A helical minibinder against a Clostridium Spo0A homolog

The starting design is an 85-residue minibinder that sets its first and third helices against the stage 0 sporulation protein A homolog from Clostridium sp. AM27-31LB. Every structure and outcome here comes from computer prediction, with nothing measured at the bench.

Target sequence, possibly a single domain of the protein: MIFYKRWKENTNLNRGESPMEQEKMRAAVCEDVLEEAQWLSDMIYKWYADKGIEGEVSIFEDAARFLFAREDYSFDVLFLDIRMPGENGVSLAKHLRRLGDDMPIIFVTGEREYILEGYEVEALHYLIKPVQEKKIFECLERVYRNAAQQEAHVILTGDMGVVKVL

Starting binder: GPTLEELRAMLAGLFDDMRERLDELEAQERAALRDGDFPAYAQRNYGGKTPRAVYSLKIQPLIDEFHEPFYDVQQAIKEAERRAQ

Predicted starting complex, target first:
Amino acid sequence: MIFYKRWKENTNLNRGESPMEQEKMRAAVCEDVLEEAQWLSDMIYKWYADKGIEGEVSIFEDAARFLFAREDYSFDVLFLDIRMPGENGVSLAKHLRRLGDDMPIIFVTGEREYILEGYEVEALHYLIKPVQEKKIFECLERVYRNAAQQEAHVILTGDMGVVKVL
Amino acid sequence: GPTLEELRAMLAGLFDDMRERLDELEAQERAALRDGDFPAYAQRNYGGKTPRAVYSLKIQPLIDEFHEPFYDVQQAIKEAERRAQ
């Protein structure tokens, strides 16, 4: 993950500068209804501004376009609708996991039948539409904290012997 | 810390618990729809929301209870699997 790798590298080399201002966080939104995709993009950009993070949001109208872009770009988080033309979002998530991609996935969908399947594909969260701004911010904050915790676990366990759970 | 086997048992337990809670909520919705008295009541008391819409509002709080334990246990499993390799 480019954001995590860059953040970790800058932490080790930082001598008085904030490394966060040199990293871009890339979010992907996979949603075929443009108005909904744009609203989610606006919420993510609002969170970037509130956090002081330079970041980007890429909107994909279907799974195929996301998968194509993924070949050339790394994304730090995927906000994913399930009901889309072509491959549905659960099938896309299964595809990513079969490729060994551990990208944080947050389902944002009107579908409630796939909640357990969402967790089978290791979703970070499952948000039923209509979604509140607060929920989007909580998810983004968790993605950010998890990246920081992975760094802290490496530092704290220096000998790589123990991972704390819960 | 927990072993890989213990973590996998925790994850299985989370799936079983969430499935049971989801099944209970769906059964409540189904029962309300069969009774046939809820649509007129919902119109007056929930601003026109159907029983499905009312129970849909209950699903997100249920998901909120489970999403952190699910993700944390799954990440711990991945870490334990990496260490075993």
């Amino acid at each position: 993950m480019i954001f995590y790798k860059r953040w970790k590298e800058n932490t080790n080399l930082n001598r008085g500068e904030s490394p966060m201002e040199q990293e871009k966080m890339r979010a992907a939104v996979c949603e075929d209804v443009l108005e909904e995709a744009q609203w989610l993009s606006d919420m993510i950009y609002k969170w970037y501004a509130d956090k002081g993070i330079e970041g980007e949001v890429s909107i994909f109208e279907d799974a195929a376009r996301f998968l194509f872009a993924r070949e050339d770009y790394s994304f730090d988080v995927l906000f994913l609708d399930i009901r889309m033309p072509g491959e549905n979002g659960v099938s896309l998530a299964k595809h990513l996991r079969r490729l060994g991609d551990d990208m944080p996935i947050i389902f944002v969908t009107g579908e409630r039948e796939y909640i357990l399947e969402g967790y089978e594909v290791e979703a970070l969260h499952y948000l039923i539409k209509p979604v509140q701004e607060k929920k989007i911010f909580e998810c983004l904050e968790r993605v950010y904290r998890n990246a920081a915790q992975q760094e802290a676990h490496v530092i704290l366990t220096g000998d790589m012997g123990v991972v704390k759970v819960l | 810390g927990p072993t890989l086997e213990e973590l996998r048992a925790m994850l299985a337990g989370l799936f079983d618990d969430m499935r049971e809670r989801l099944d209970e909520l769906e059964a409540q919705e189904r029962a309300a729809l069969r009774d046939g008295d809820f649509p007129a009541y919902a119109q007056r008391n929930y601003g026109g929301k159907t029983p499905r819409a009312v129970y849909s509002l209950k699903i997100q709080p249920l998901i909120d209870e489970f999403h952190e334990p699910f993700y944390d246990v799954q990440q711990a499993i991945k870490e334990a699997e990496r260490r075993a390799q």

From the binder's first helix, F15, M18, R19 and L22 cover a target helix bearing I115, L116 and Y119, while E29 forms a salt bridge with target R112. The binder's third helix runs from that arginine, along the target strand from H125 to I128, and on to target R142 and E122. Each step makes one swap in the parent, meaning the best design so far.

What happens with H67P, in the binder's third helix? Prediction: the variant is a far poorer predicted binder. H67 rests against target Y119 and H125 and hydrogen bonds to H125 and R142. With proline, the model cannot place the binder reliably, so there are no new contacts to read. Proline lacks the backbone NH that a helix needs, and probably distorts this one as well as removing the polar side chain. The parent stays.

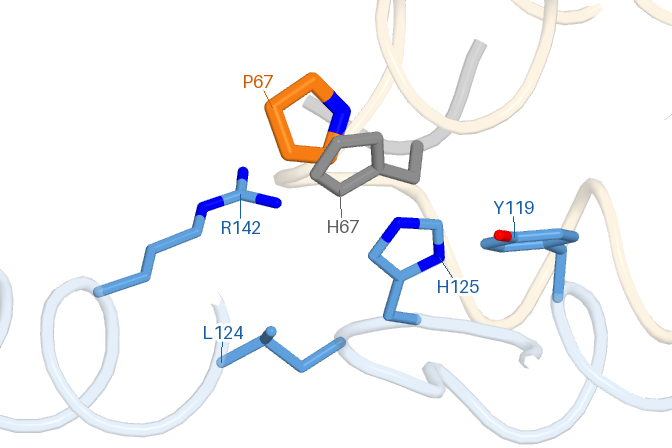
H67P, laid onto the parent's pose near target Y119, L124, H125 and R142, with the old side chain gray, the new one orange and target residues blue. These views use one predicted model apiece and draw its polar contacts as dashes; the text counts only contacts that most of the models share.

What about A84L, next to the binder's C-terminus? Prediction: it scores above the parent. Neither alanine nor leucine makes a lasting contact with the target, so the contacts do not explain the gain. An effect on the binder's own packing is possible, but that is a guess. L84 is carried forward in the new parent.

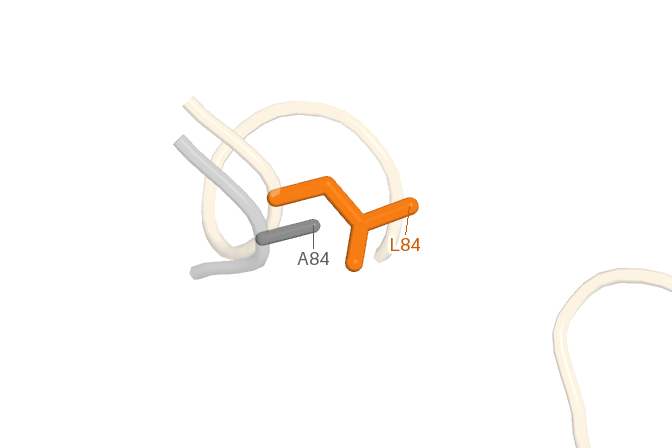
A84L, with no target residue near enough to draw.

How does I63W, a larger hydrophobic side chain in the third helix, fare? Prediction: it is expected to bind far worse. I63 nestles among target I115, Y126 and I128. Tryptophan keeps I115 and Y126, reaches G118, Y119 and H125, and adds hydrogen bonds to the last two, but it leaves I128. Binder H67 also loses its packing on target Y119, and binder Y71 its packing on R142. The likely reading is that the big ring disturbs a close fit, and its extra contacts do not make up for that. I63 remains.

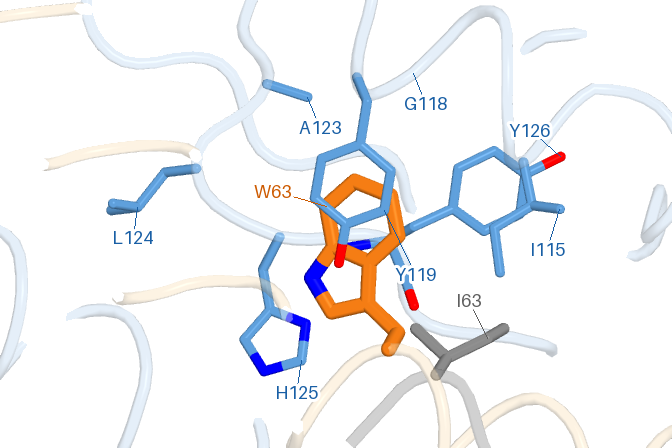
I63W beside target I115, G118, Y119, H125 and Y126.

What if position 67 takes a small amide, H67N? Prediction: binding is computed to be stronger than the parent's. In this parent, histidine lies against target Y119 and H125 and hydrogen bonds to R142. Asparagine still touches H125, but its hydrogen bonds go to Y119 and the backbone of L124.

The pose shifts too. Binder I63 now meets target Y119, and binder Y71 hydrogen bonds to N146. Binder E68 and D72 let go of target R142, and K78 stops packing on D102. A compact side chain that both donates and accepts hydrogen bonds, without proline's cost to the helix, plausibly lets the binder seat better. The parent now carries N67 and L84.

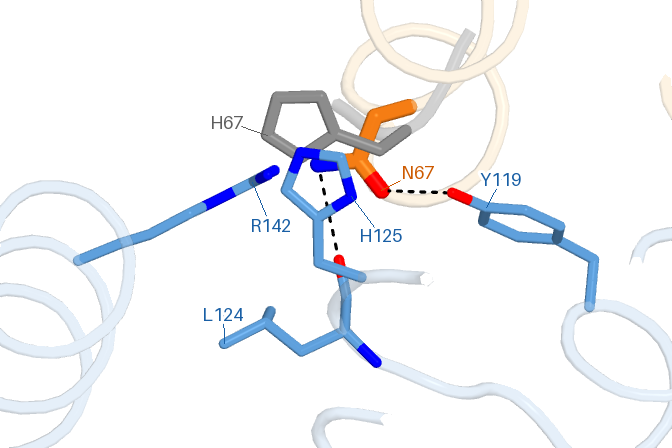
H67N among target Y119, L124, H125 and R142.

What follows from removing a ring in the third helix with Y55G? Prediction: the variant scores below the parent. Y55 only grazes target R112, as does the glycine, and binder R52 picks up a salt bridge with target E113. These contacts hardly account for the drop. Glycine may loosen the helix, or the ring may have supported the binder's fold. The tyrosine is kept.

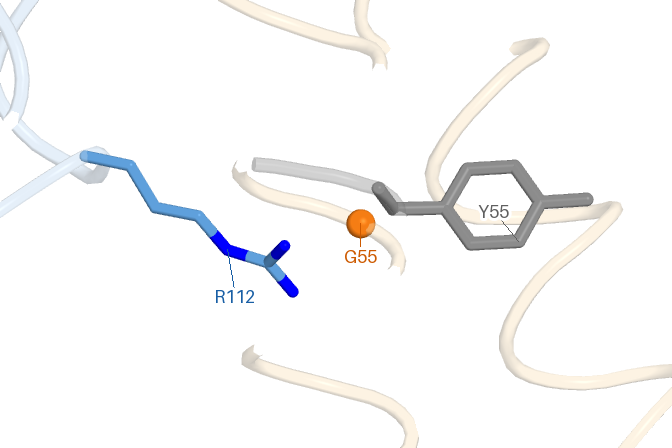
Y55G near target R112.

And shortening a side chain in the first helix, L33A? Prediction: it scores about level with the parent. Neither residue has a steady partner on the target, and alanine sits comfortably in helices, which may be why the change is tolerated. With nothing gained, the parent keeps L33.

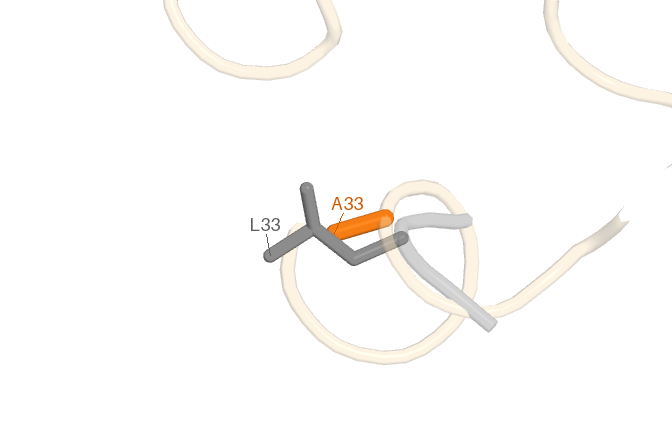
L33A, with no target residue in drawing range.

What does Q60D, a shorter and charged side chain in the third helix, do? Prediction: the design is expected to bind worse. Q60 hydrogen bonds to the backbone of target Y126 and I128 and lies against L127. Aspartate merely brushes I128. Binder I63 also loses target Y119 and I128, and binder M18 loses I115. Glutamine's amide can pair with both the NH and the carbonyl groups of a strand, whereas aspartate can only accept hydrogen bonds and probably falls short. Q60 stays.

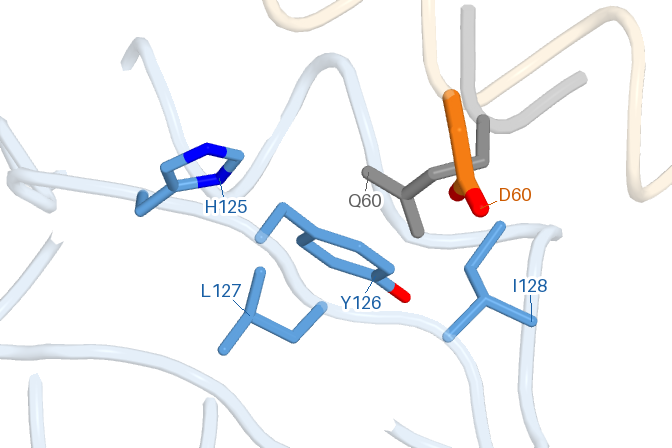
Q60D alongside the target strand from H125 to I128.

Does F66L, trading an aromatic side chain for an aliphatic one, matter? Prediction: computed binding is essentially unchanged. Although position 66 adjoins N67 in the third helix, neither phenylalanine nor leucine steadily engages the target. Leucine presumably serves well enough within the binder. The swap is not adopted.

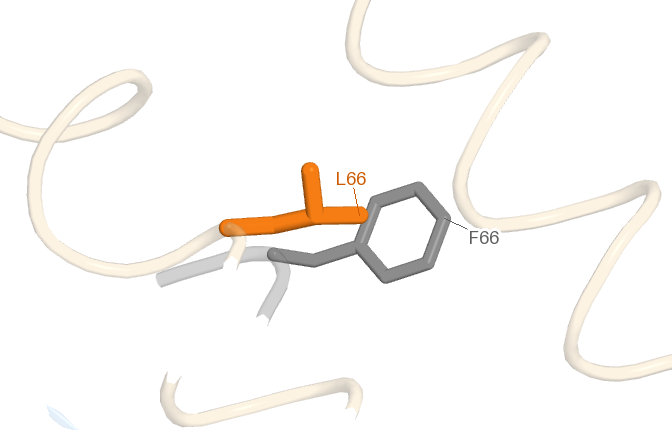
F66L, with no target residue close enough to show.

What about Q60M, similar in length to glutamine but nonpolar? Prediction: this is a poorer predicted binder than the parent. Methionine packs against target L127 and I128 but gives up glutamine's hydrogen bonds to the strand backbone. Binder R52 and K78 gain salt bridges with target E113 and D102, and binder I63 trades its packing on Y119 for a backbone hydrogen bond. Aspartate offers polarity and methionine offers reach, yet both lose the bonds to the strand, suggesting that the site needs the two properties together. Glutamine is retained.

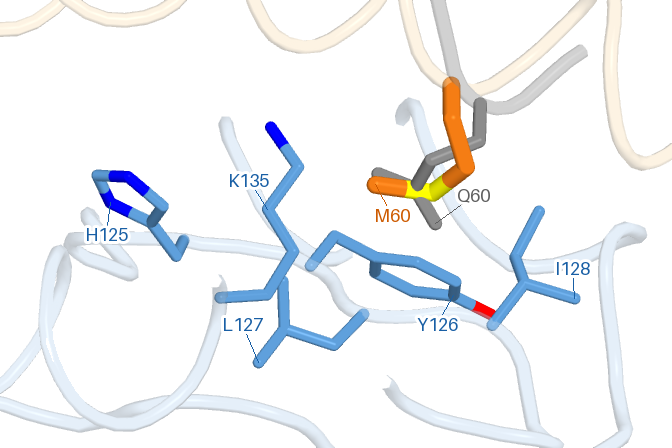
Q60M near target H125, Y126, L127, I128 and K135.

How does the first helix take M18H? Prediction: modelled binding is weaker. M18 lies across target I115, L116 and Y119. Histidine keeps L116 and Y119 and hydrogen bonds to the tyrosine, but no longer reaches I115. Meanwhile binder F15 and I63 lose their packing on Y119, and binder N67 moves its hydrogen bond from Y119 to R142. A rigid polar ring seems to suit this greasy patch less than flexible methionine, and to unsettle the residues gathered around target Y119. M18 remains.

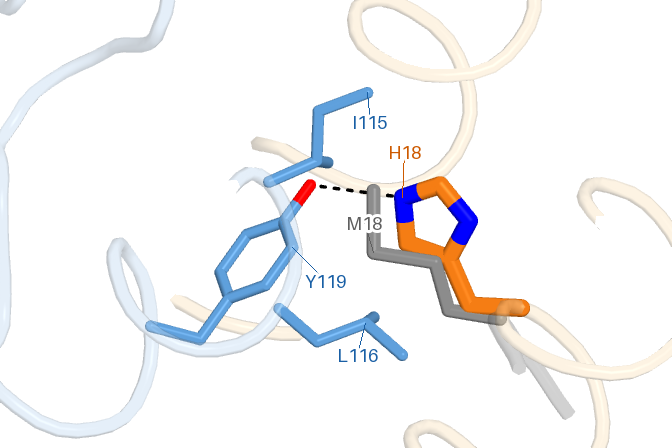
M18H facing target I115, L116 and Y119.

What comes of R52Y, which removes a positive charge from the third helix? Prediction: it scores below the parent. R52 lies against target R112, close to its like charge, and shares a backbone hydrogen bond with it. Tyrosine still packs there but bonds to the backbone of target G110 instead. Binder Y55 and I59 gain packing on R112 and I115 respectively, while binder S56 loses its hydrogen bond to R112. The lost bonds to R112 may outweigh any relief of repulsion. The parent keeps R52.

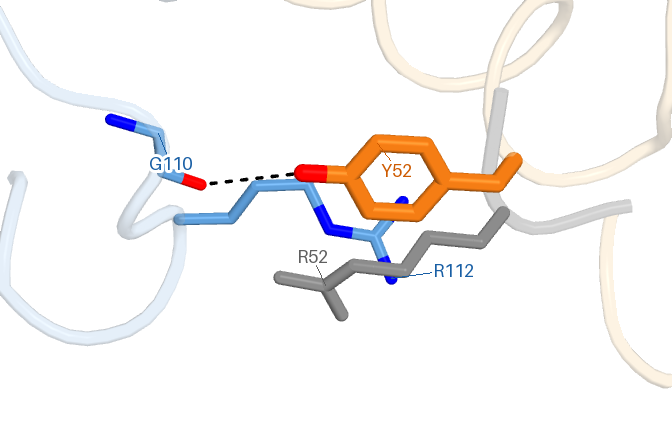
R52Y next to target G110 and R112.

And a short, branched side chain in the first helix, R19V? Prediction: the variant is expected to bind far worse. Arginine and valine both pack on target L116, so the local contact does not explain so large a fall. Farther off, binder R52 and S56 lose their hydrogen bonds with target R112. Binder I63 exchanges packing on Y119 for a backbone hydrogen bond, and K78 gains a salt bridge with D102. Valine is a weak helix former and might alter how the binder sits, though that is an inference. R19 stays.

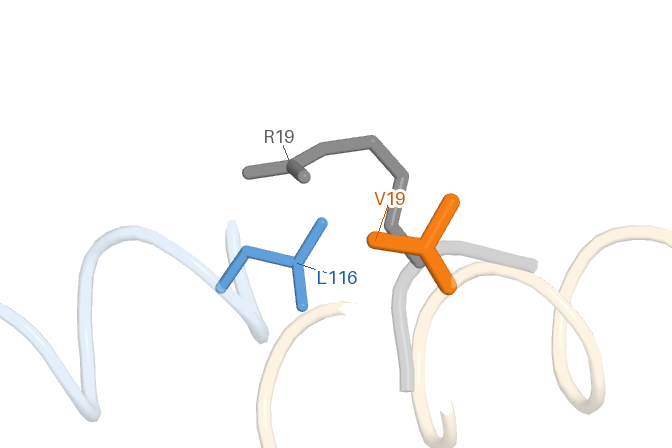
R19V against target L116.

What does enlarging a third-helix ring with Y71W bring? Prediction: it scores much the same as the parent. Y71 packs against target L124, R142 and N146 and hydrogen bonds to N146. Tryptophan keeps the packing on L124 and N146 but drops R142 and the hydrogen bond. This site appears to have room for a larger ring without rewarding it, and the parent is unchanged.

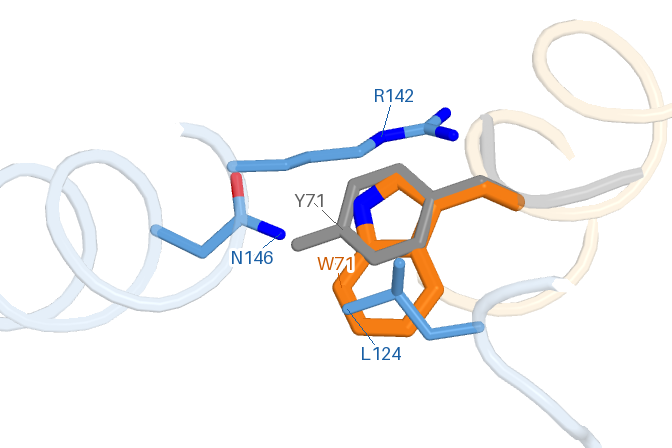
Y71W near target L124, R142 and N146, with the old binder laid onto the new pose.

How about S56T, which adds just a methyl group in the third helix? Prediction: it is a poorer predicted binder. S56 hydrogen bonds to target R112. Threonine has a hydroxyl too, yet makes only glancing contact with R112 and I128, and the backbone hydrogen bond between binder R52 and R112 also disappears. The branch probably keeps the hydroxyl from lining up in a tight spot. Serine is kept.

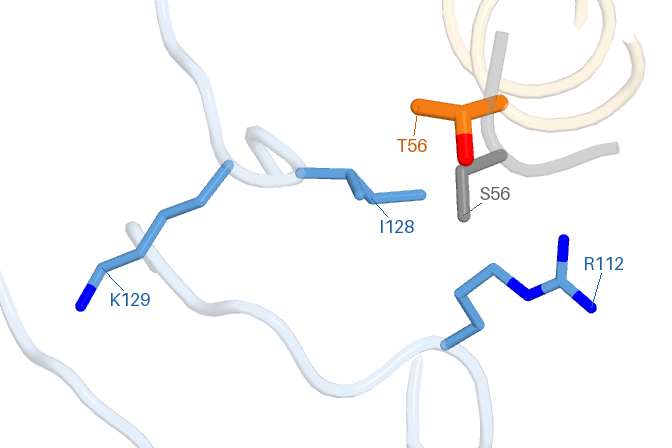
S56T near target R112, I128 and K129.

What happens when D64G removes an acid from the third helix? Prediction: computed binding is weaker. D64 forms a salt bridge with target K135 and a hydrogen bond to H125, while glycine holds on to nothing. Binder I63 again trades packing on Y119 for a backbone hydrogen bond. The carboxylate looks well matched to these partners, but glycine also destabilizes helices, and this swap cannot separate the two effects. D64 remains.

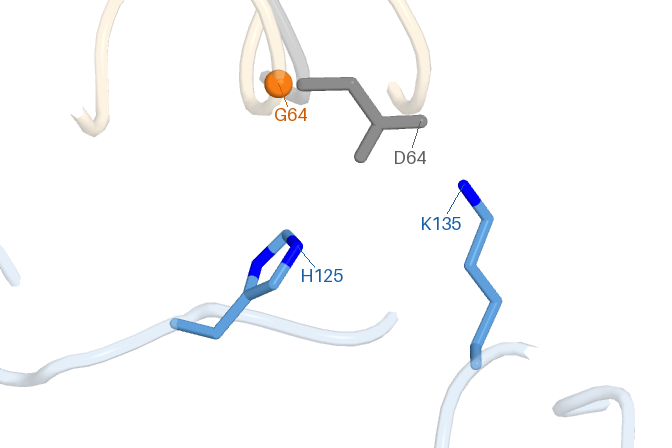
D64G opposite target H125 and K135.

What if Y71F takes away only the tyrosine's hydroxyl? Prediction: it scores about even with the parent. Phenylalanine still lies against target L124 and R142 but loses both the packing and the hydrogen bond with N146. Tyrosine, tryptophan and phenylalanine all touch L124 and fare alike, so the bond to N146 seems dispensable. The parent keeps Y71.

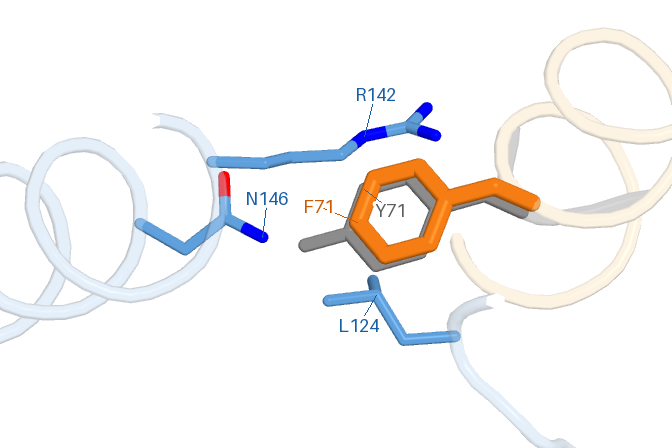
Y71F beside target L124, R142 and N146.

The best design overall carries H67N and A84L. It is a better predicted binder than the start, and its interface is modelled with confidence.

Final binder: GPTLEELRAMLAGLFDDMRERLDELEAQERAALRDGDFPAYAQRNYGGKTPRAVYSLKIQPLIDEFNEPFYDVQQAIKEAERRLQ

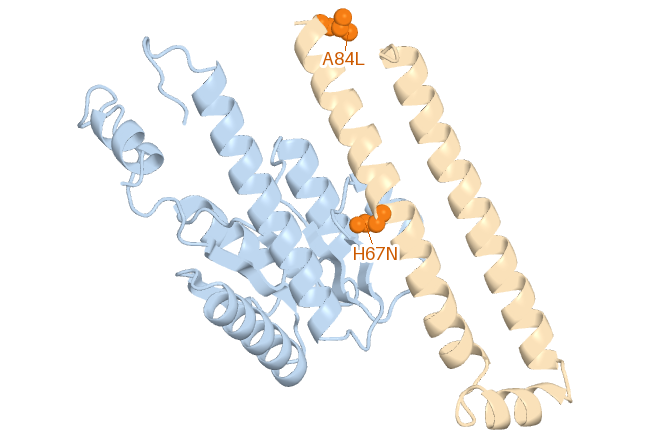
The final complex, with the target pale blue, the binder pale orange and the changed side chains, N67 and L84, as orange spheres.

So what does this target want? The predictions favor nonpolar cover over its I115, L116 and Y119, supplied by binder F15, M18, L22 and I63, with flexible methionine at 18 and moderately sized isoleucine at 63. Along the target strand they favor well-placed polar groups: binder Q60 for the backbone of Y126 and I128, D64 for H125 and K135, and N67 for the L124 backbone and nearby Y119. At target R112 they favor keeping binder R52 and a small serine at 56. Any of the aromatic rings tried at binder position 71 serves against target L124.

The predictions also favor keeping binder R19 and Y55 and adopting L84, for reasons the contacts leave unclear, while positions 33 and 66 tolerate the swaps tried. They argue against proline or glycine at the third-helix positions tested, valine at 19, extra bulk at 56 or 63, a polar ring at 18, and any swap that gives up Q60's hydrogen bonds to the strand.